The target is the ribosomal processing cysteine protease Prp from Erysipelothrix sp.

Target sequence: MISVIFNKQDDKFVSMTVTGHANFDDLGEDVVCAGVSSIIFGALNGFDELAKDNFDIVVTENLITVNVLESVCISDKLLSFVHLQLKTVEQQYSDNIGITIMEV

Starting binder: NRDWLKKQAVKKYRYAFNVLKKLKKKLKKNKGDDDETKKIKRDYKFLAFILAVDLGLFKDVVKDDDDDDDLDELEELIEEKISQ

Every structure and outcome here is a computed prediction, with no binding measurements behind it.

## Mutant 1: D43N/F46V/L51G/D54L

In the binder's second helix, D43 and D54 hydrogen-bond to the target's Y93 and Q85, respectively. F46 rests against target T88, V89, Q92 and Y93, and L51 grazes S38.

Predicted binding is much weaker. N43 keeps its hydrogen bond, but V46 loses target T88 and V89, and L54 trades the Q85 bond for contact with S38 and I39. The smaller side chain at 46 may contribute, as may a helix-loosening glycine at 51.

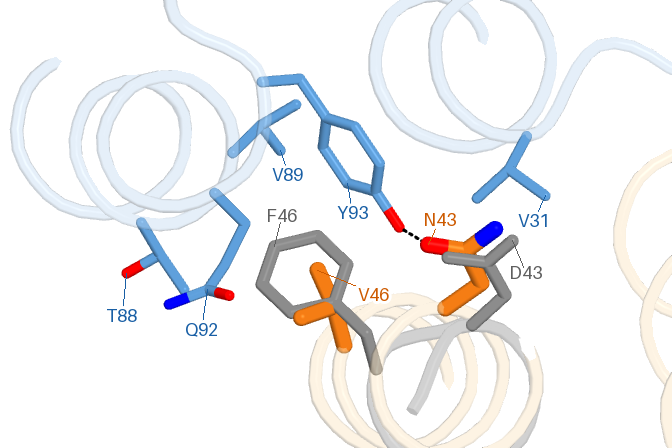
Binder mutations F46V and D43N near target V31, V89 and Y93, with old side chains gray, new ones orange and target residues blue. The close-ups each come from a single predicted structure, whose polar contacts are dashed; the text counts only contacts that most of the models share.

## Mutant 2: A16L/D43W/F46I/F49L

Binder A16, in the first helix, sits against target A34. D43 and F46 both meet target Y93, while F49 has no lasting contact.

Predicted binding drops sharply, and the binder cannot be placed reliably. Larger side chains at 16 and 43 could crowd the interface, though that is conjecture.

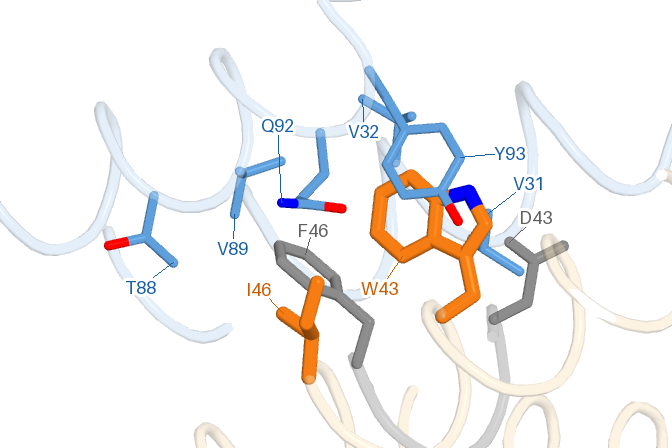
D43W and F46I near target V31, V89 and Y93.

## Mutant 3: K6D/Q8I/L23F/L51R

Binder Q8 lies against target F41. K6, L23 and L51 only brush the target's N45, V31 and S38, respectively.

The result is far weaker predicted binding. With no dependable model of the complex, contacts cannot explain the loss.

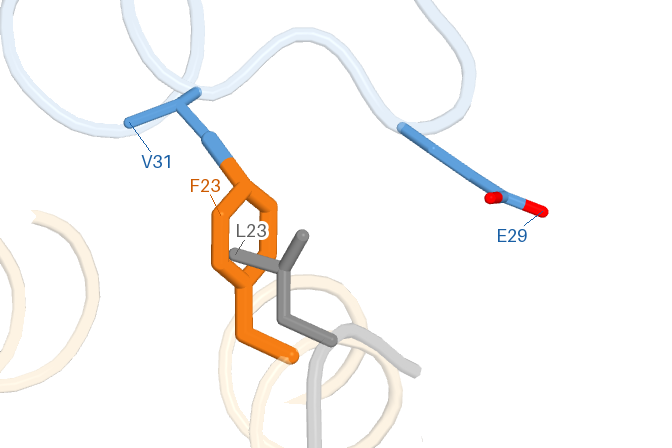
L23F near target E29 and V31.

## Mutant 4: R42G/D54Y

Binder R42 skims target Q92, and D54 hydrogen-bonds to target Q85.

Predicted binding is stronger, making this the current lead. Y54 keeps the bond and adds contact with the target's I39 and G42, while the binder's new glycine makes only light contact. A side chain that both hydrogen-bonds and covers nonpolar surface plausibly suits position 54, although neither mutation is tested alone.

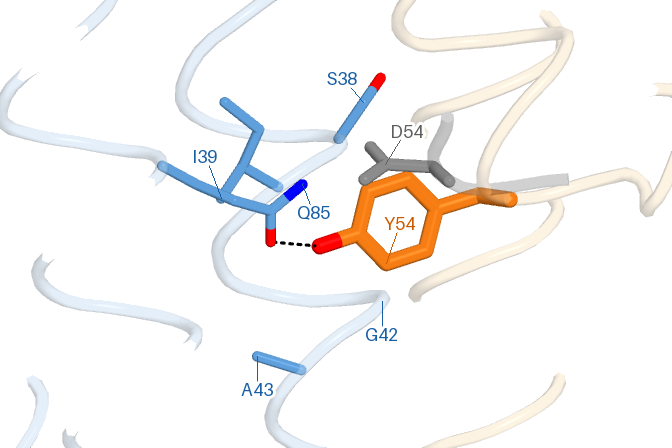
D54Y near target I39, G42 and Q85.

## Mutant 5: K12F/D43G

In the current lead, binder K12 forms a salt bridge with target D25, hydrogen-bonds to the N23 and F24 backbone, and lies along S37 and F41. Binder D43 bonds to target Y93.

Predicted binding falls steeply, with no trustworthy placement. Neither new side chain can hydrogen-bond, and glycine may also destabilize the helix.

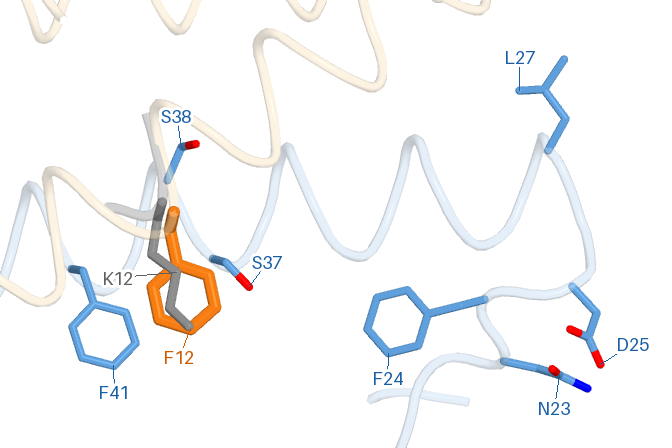
K12F near target F24, D25 and F41.

## Mutant 6: A9V/K12E/F46I/L47E

Binder A9 and K12 touch target F41. F46 now contacts target V31, G35, V89 and Y93, and L47 meets V31 and A34.

This mutant is predicted to bind much more weakly, and its position is uncertain. One possible cost is E47, which puts a charge where leucine covered nonpolar surface.

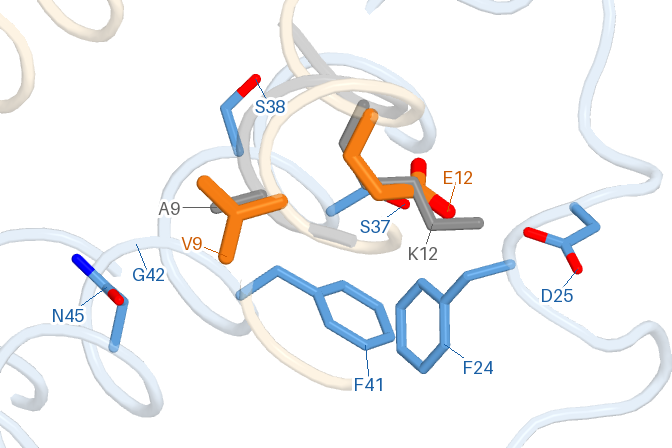
K12E and A9V near target D25, S37 and F41.

## Mutant 7: L5R/Q8L/A9L/I50Q

Binder L5 leans on target L44 and D48, Q8 and A9 on F41, and I50 on G35 and I39.

Predicted binding is far weaker. R5 gains a salt bridge to target D48 but leaves L44, L9 reaches target G42 and N45, and Q50 scarcely meets I39. The new contacts may not make up for the lost hydrophobic packing.

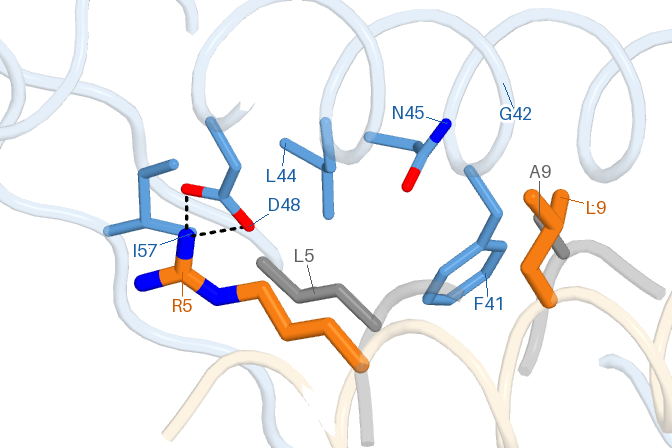
L5R and A9L near target F41, L44 and D48.

## Mutant 8: Y13F/A16G/K22Y/L47T

Binder Y13 covers target S38 and G42, A16 meets A34, K22 pairs with E29, and L47 contacts V31 and A34.

Predicted binding weakens greatly. F13 keeps the same neighbors, but Y22 gives up the salt bridge, and G16 and T47 make only glancing contact. Less cover over target V31 and A34 is a likely contributor.

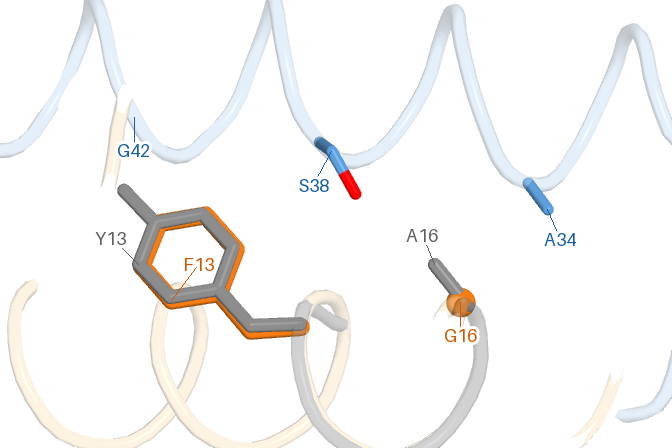
Y13F and A16G near target A34, S38 and G42.

## Mutant 9: V19M/Y54L

Binder V19 touches target V31, while Y54 contacts I39 and G42 and bonds to Q85.

Predicted binding is about the same, so the current lead stays. M19 extends to target D30 and A34, and L54 sits against S38 and I39 without the hydrogen bond. Either that bond is dispensable or the methionine compensates.

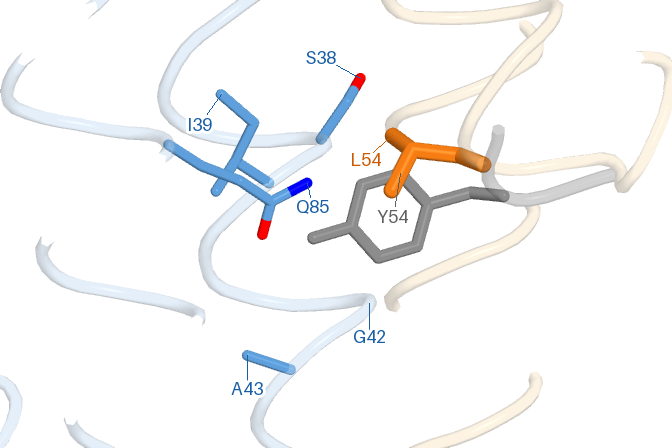
Y54L near target S38, I39 and Q85.

## Mutant 10: R2Q/W4Y/Y13R/I50L

Binder R2 forms a salt bridge with target D48, close to the like-charged K52. W4 rests on target V59, Y13 on S38 and G42, and I50 on G35 and I39.

Predicted binding is weaker. Y4 and L50 keep their partners, but Q2 loses the salt bridge and R13 hardly reaches the target. Losing the aromatic ring at 13 may matter, since it covered the exposed helix surface at target G42.

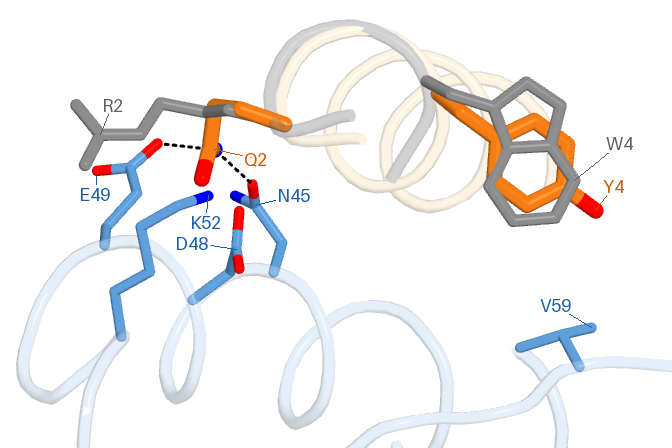
R2Q and W4Y near target D48, K52 and V59.

## Mutant 11: D43P/Y54D

Binder D43 hydrogen-bonds to target Y93, and Y54 bonds to Q85 while covering I39 and G42.

A large loss in predicted binding follows. P43 drops its hydrogen bond and may distort the helix. D54 still bonds to target Q85 but gives up the surrounding packing, suggesting that the bond alone is not enough.

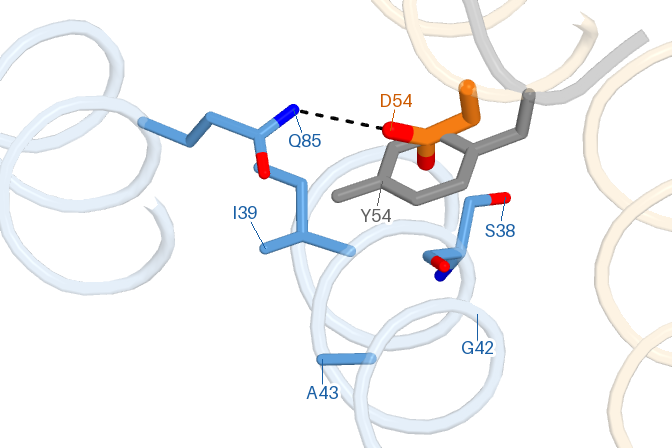
Y54D near target I39, G42 and Q85.

## Mutant 12: N1S/K22R/D34P/Y54Q

Binder N1 and D34 have no stable target contacts. K22 pairs with target E29, and Y54 meets I39, G42 and Q85.

Predicted binding is stronger, and all four mutations enter the current lead. R22 keeps the salt bridge and adds a hydrogen bond to the target's G28 backbone. Q54 bonds to target Q85 while touching S38 and I39, so a ring appears unnecessary there. Either could help, while S1 only grazes the target and P34 stays clear.

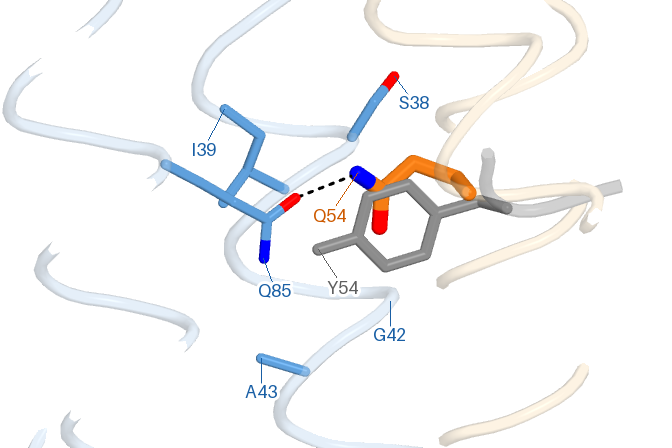
Y54Q near target S38, I39 and Q85.

## Mutant 13: R2N/Q8E/K12E/Y15K

Binder R2 and K12 form salt bridges with target D48 and D25, and Q8 touches F41. Y15 contacts target D26, L27 and A34 and bonds to the backbone of D26 and G28.

Predicted binding is essentially unchanged, and the current lead stands. Both salt bridges go, E12 hydrogen-bonds to target S37, and K15 loses steady contact. These charge pairs seem dispensable, though gains and losses may cancel.

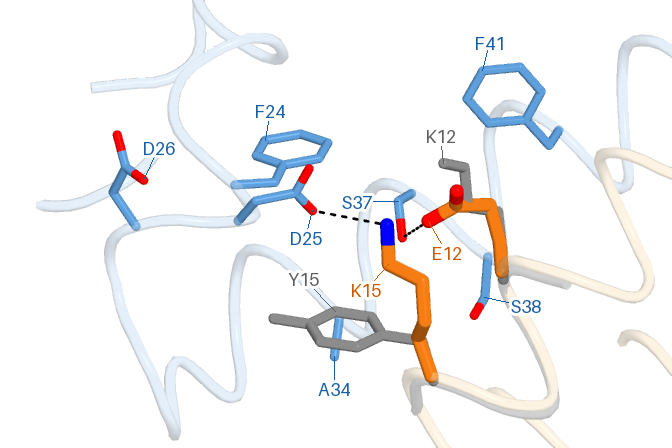
K12E and Y15K near target D25, D26 and S37.

## Mutant 14: R2N/K12E/I50V/D70A

Binder R2 and K12 again start out paired with target D48 and D25. I50 meets target G35 and I39, while D70, in the fourth helix, has no steady contact.

This time predicted binding is stronger, giving a new current lead. N2 makes a backbone hydrogen bond with target D48, E12 stays against S37 and F41, and V50 keeps both partners. Removing the positive charge near target K52 may help, but mutant 13 did that too. The difference could lie in retaining Q8 and Y15, or in V50 or A70.

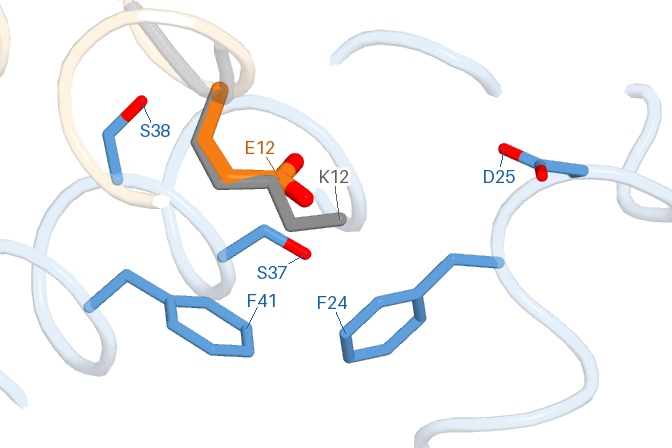
K12E near target D25, S37 and F41.

## Mutant 15: A16R/Q54Y

Binder A16 sits against target A34, and Q54 touches S38 and I39 while bonding to Q85.

Predicted binding is much weaker, and no convincing complex emerges. Tyrosine at 54 served in an earlier lead, so suspicion falls on arginine, probably too bulky for the alanine's place.

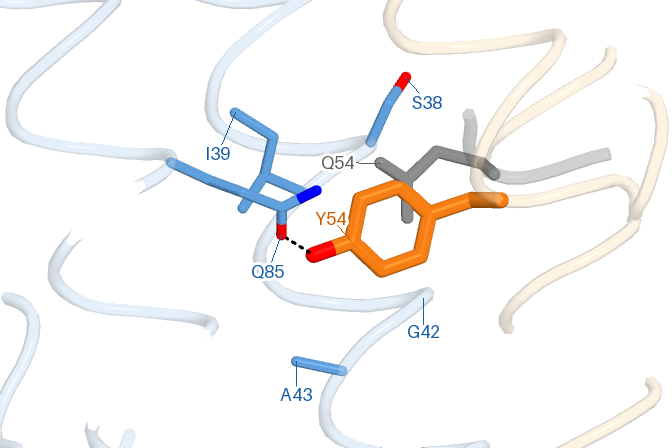
Q54Y near target S38, I39 and Q85.

## Mutant 16: K6L/G42L/F46I/Q54N

Binder K6 brushes target N45 and E49, and the binder's G42 backbone bonds to target Q92. F46 spans target V31, G35, V89 and Y93, and Q54 meets S38, I39 and Q85.

Predicted binding declines sharply. L6 and L42 rest against target N45 and Q92, but the backbone bond disappears. I46 retreats to target Q92 and Y93, and N54 keeps only its Q85 bond. Both shorter side chains probably leave nonpolar surface uncovered.

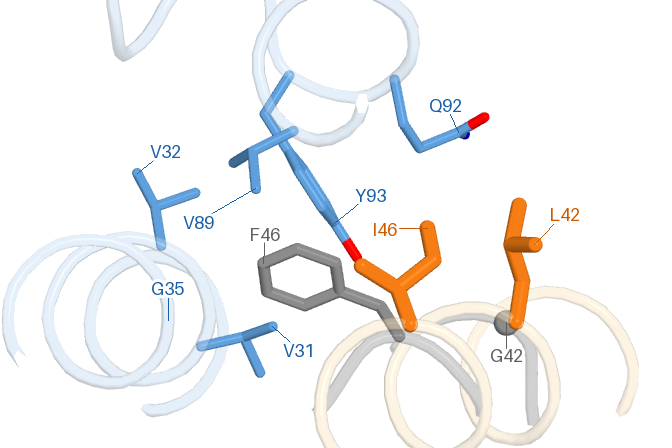
F46I and G42L near target V31, V89 and Q92.

## What the predictions favor

The best design is mutant 14, predicted to bind far more strongly than the start. It carries N1S/R2N/K12E/K22R/D34P/R42G/I50V/D54Q/D70A.

Final binder: SNDWLKKQAVKEYRYAFNVLKRLKKKLKKNKGDPDETKKIKGDYKFLAFVLAVQLGLFKDVVKDDDDDDALDELEELIEEKISQ

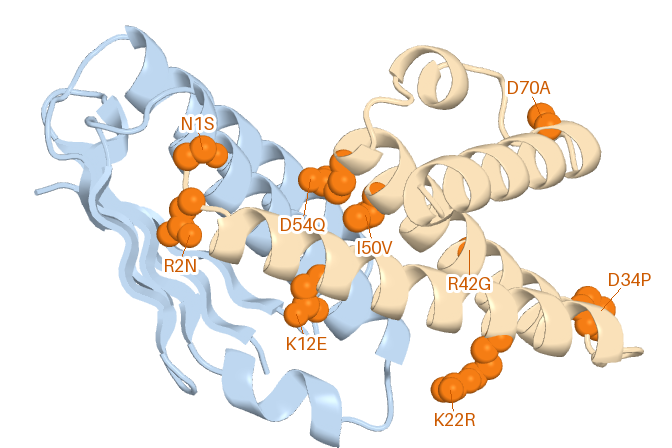
The final complex, with the target pale blue, the binder pale orange and side chains that differ from the start as orange spheres.

The predictions favor two binder helices covering the target surface from V31 to D48. On the first, binder W4 and L5 supply hydrophobic contact with target V59 and L44, Q8, A9 and E12 surround F41, and aromatic Y13 covers S38 and G42. A small alanine at 16 fits target A34.

On the second helix, the models favor phenylalanine at 46, reaching target V31, G35, V89 and Y93, with nonpolar side chains at 47 and 50. Binder D43 supplies a hydrogen bond to target Y93. Position 54 appears to need enough length to reach target I39, with glutamine and tyrosine also bonding to Q85.

The changes to avoid are replacing binder F46 with a smaller residue, enlarging or removing the side chain at 16, making 47 or 50 polar, and putting glycine or proline at 43. Each appears only alongside other mutations, so these cautions remain inferences.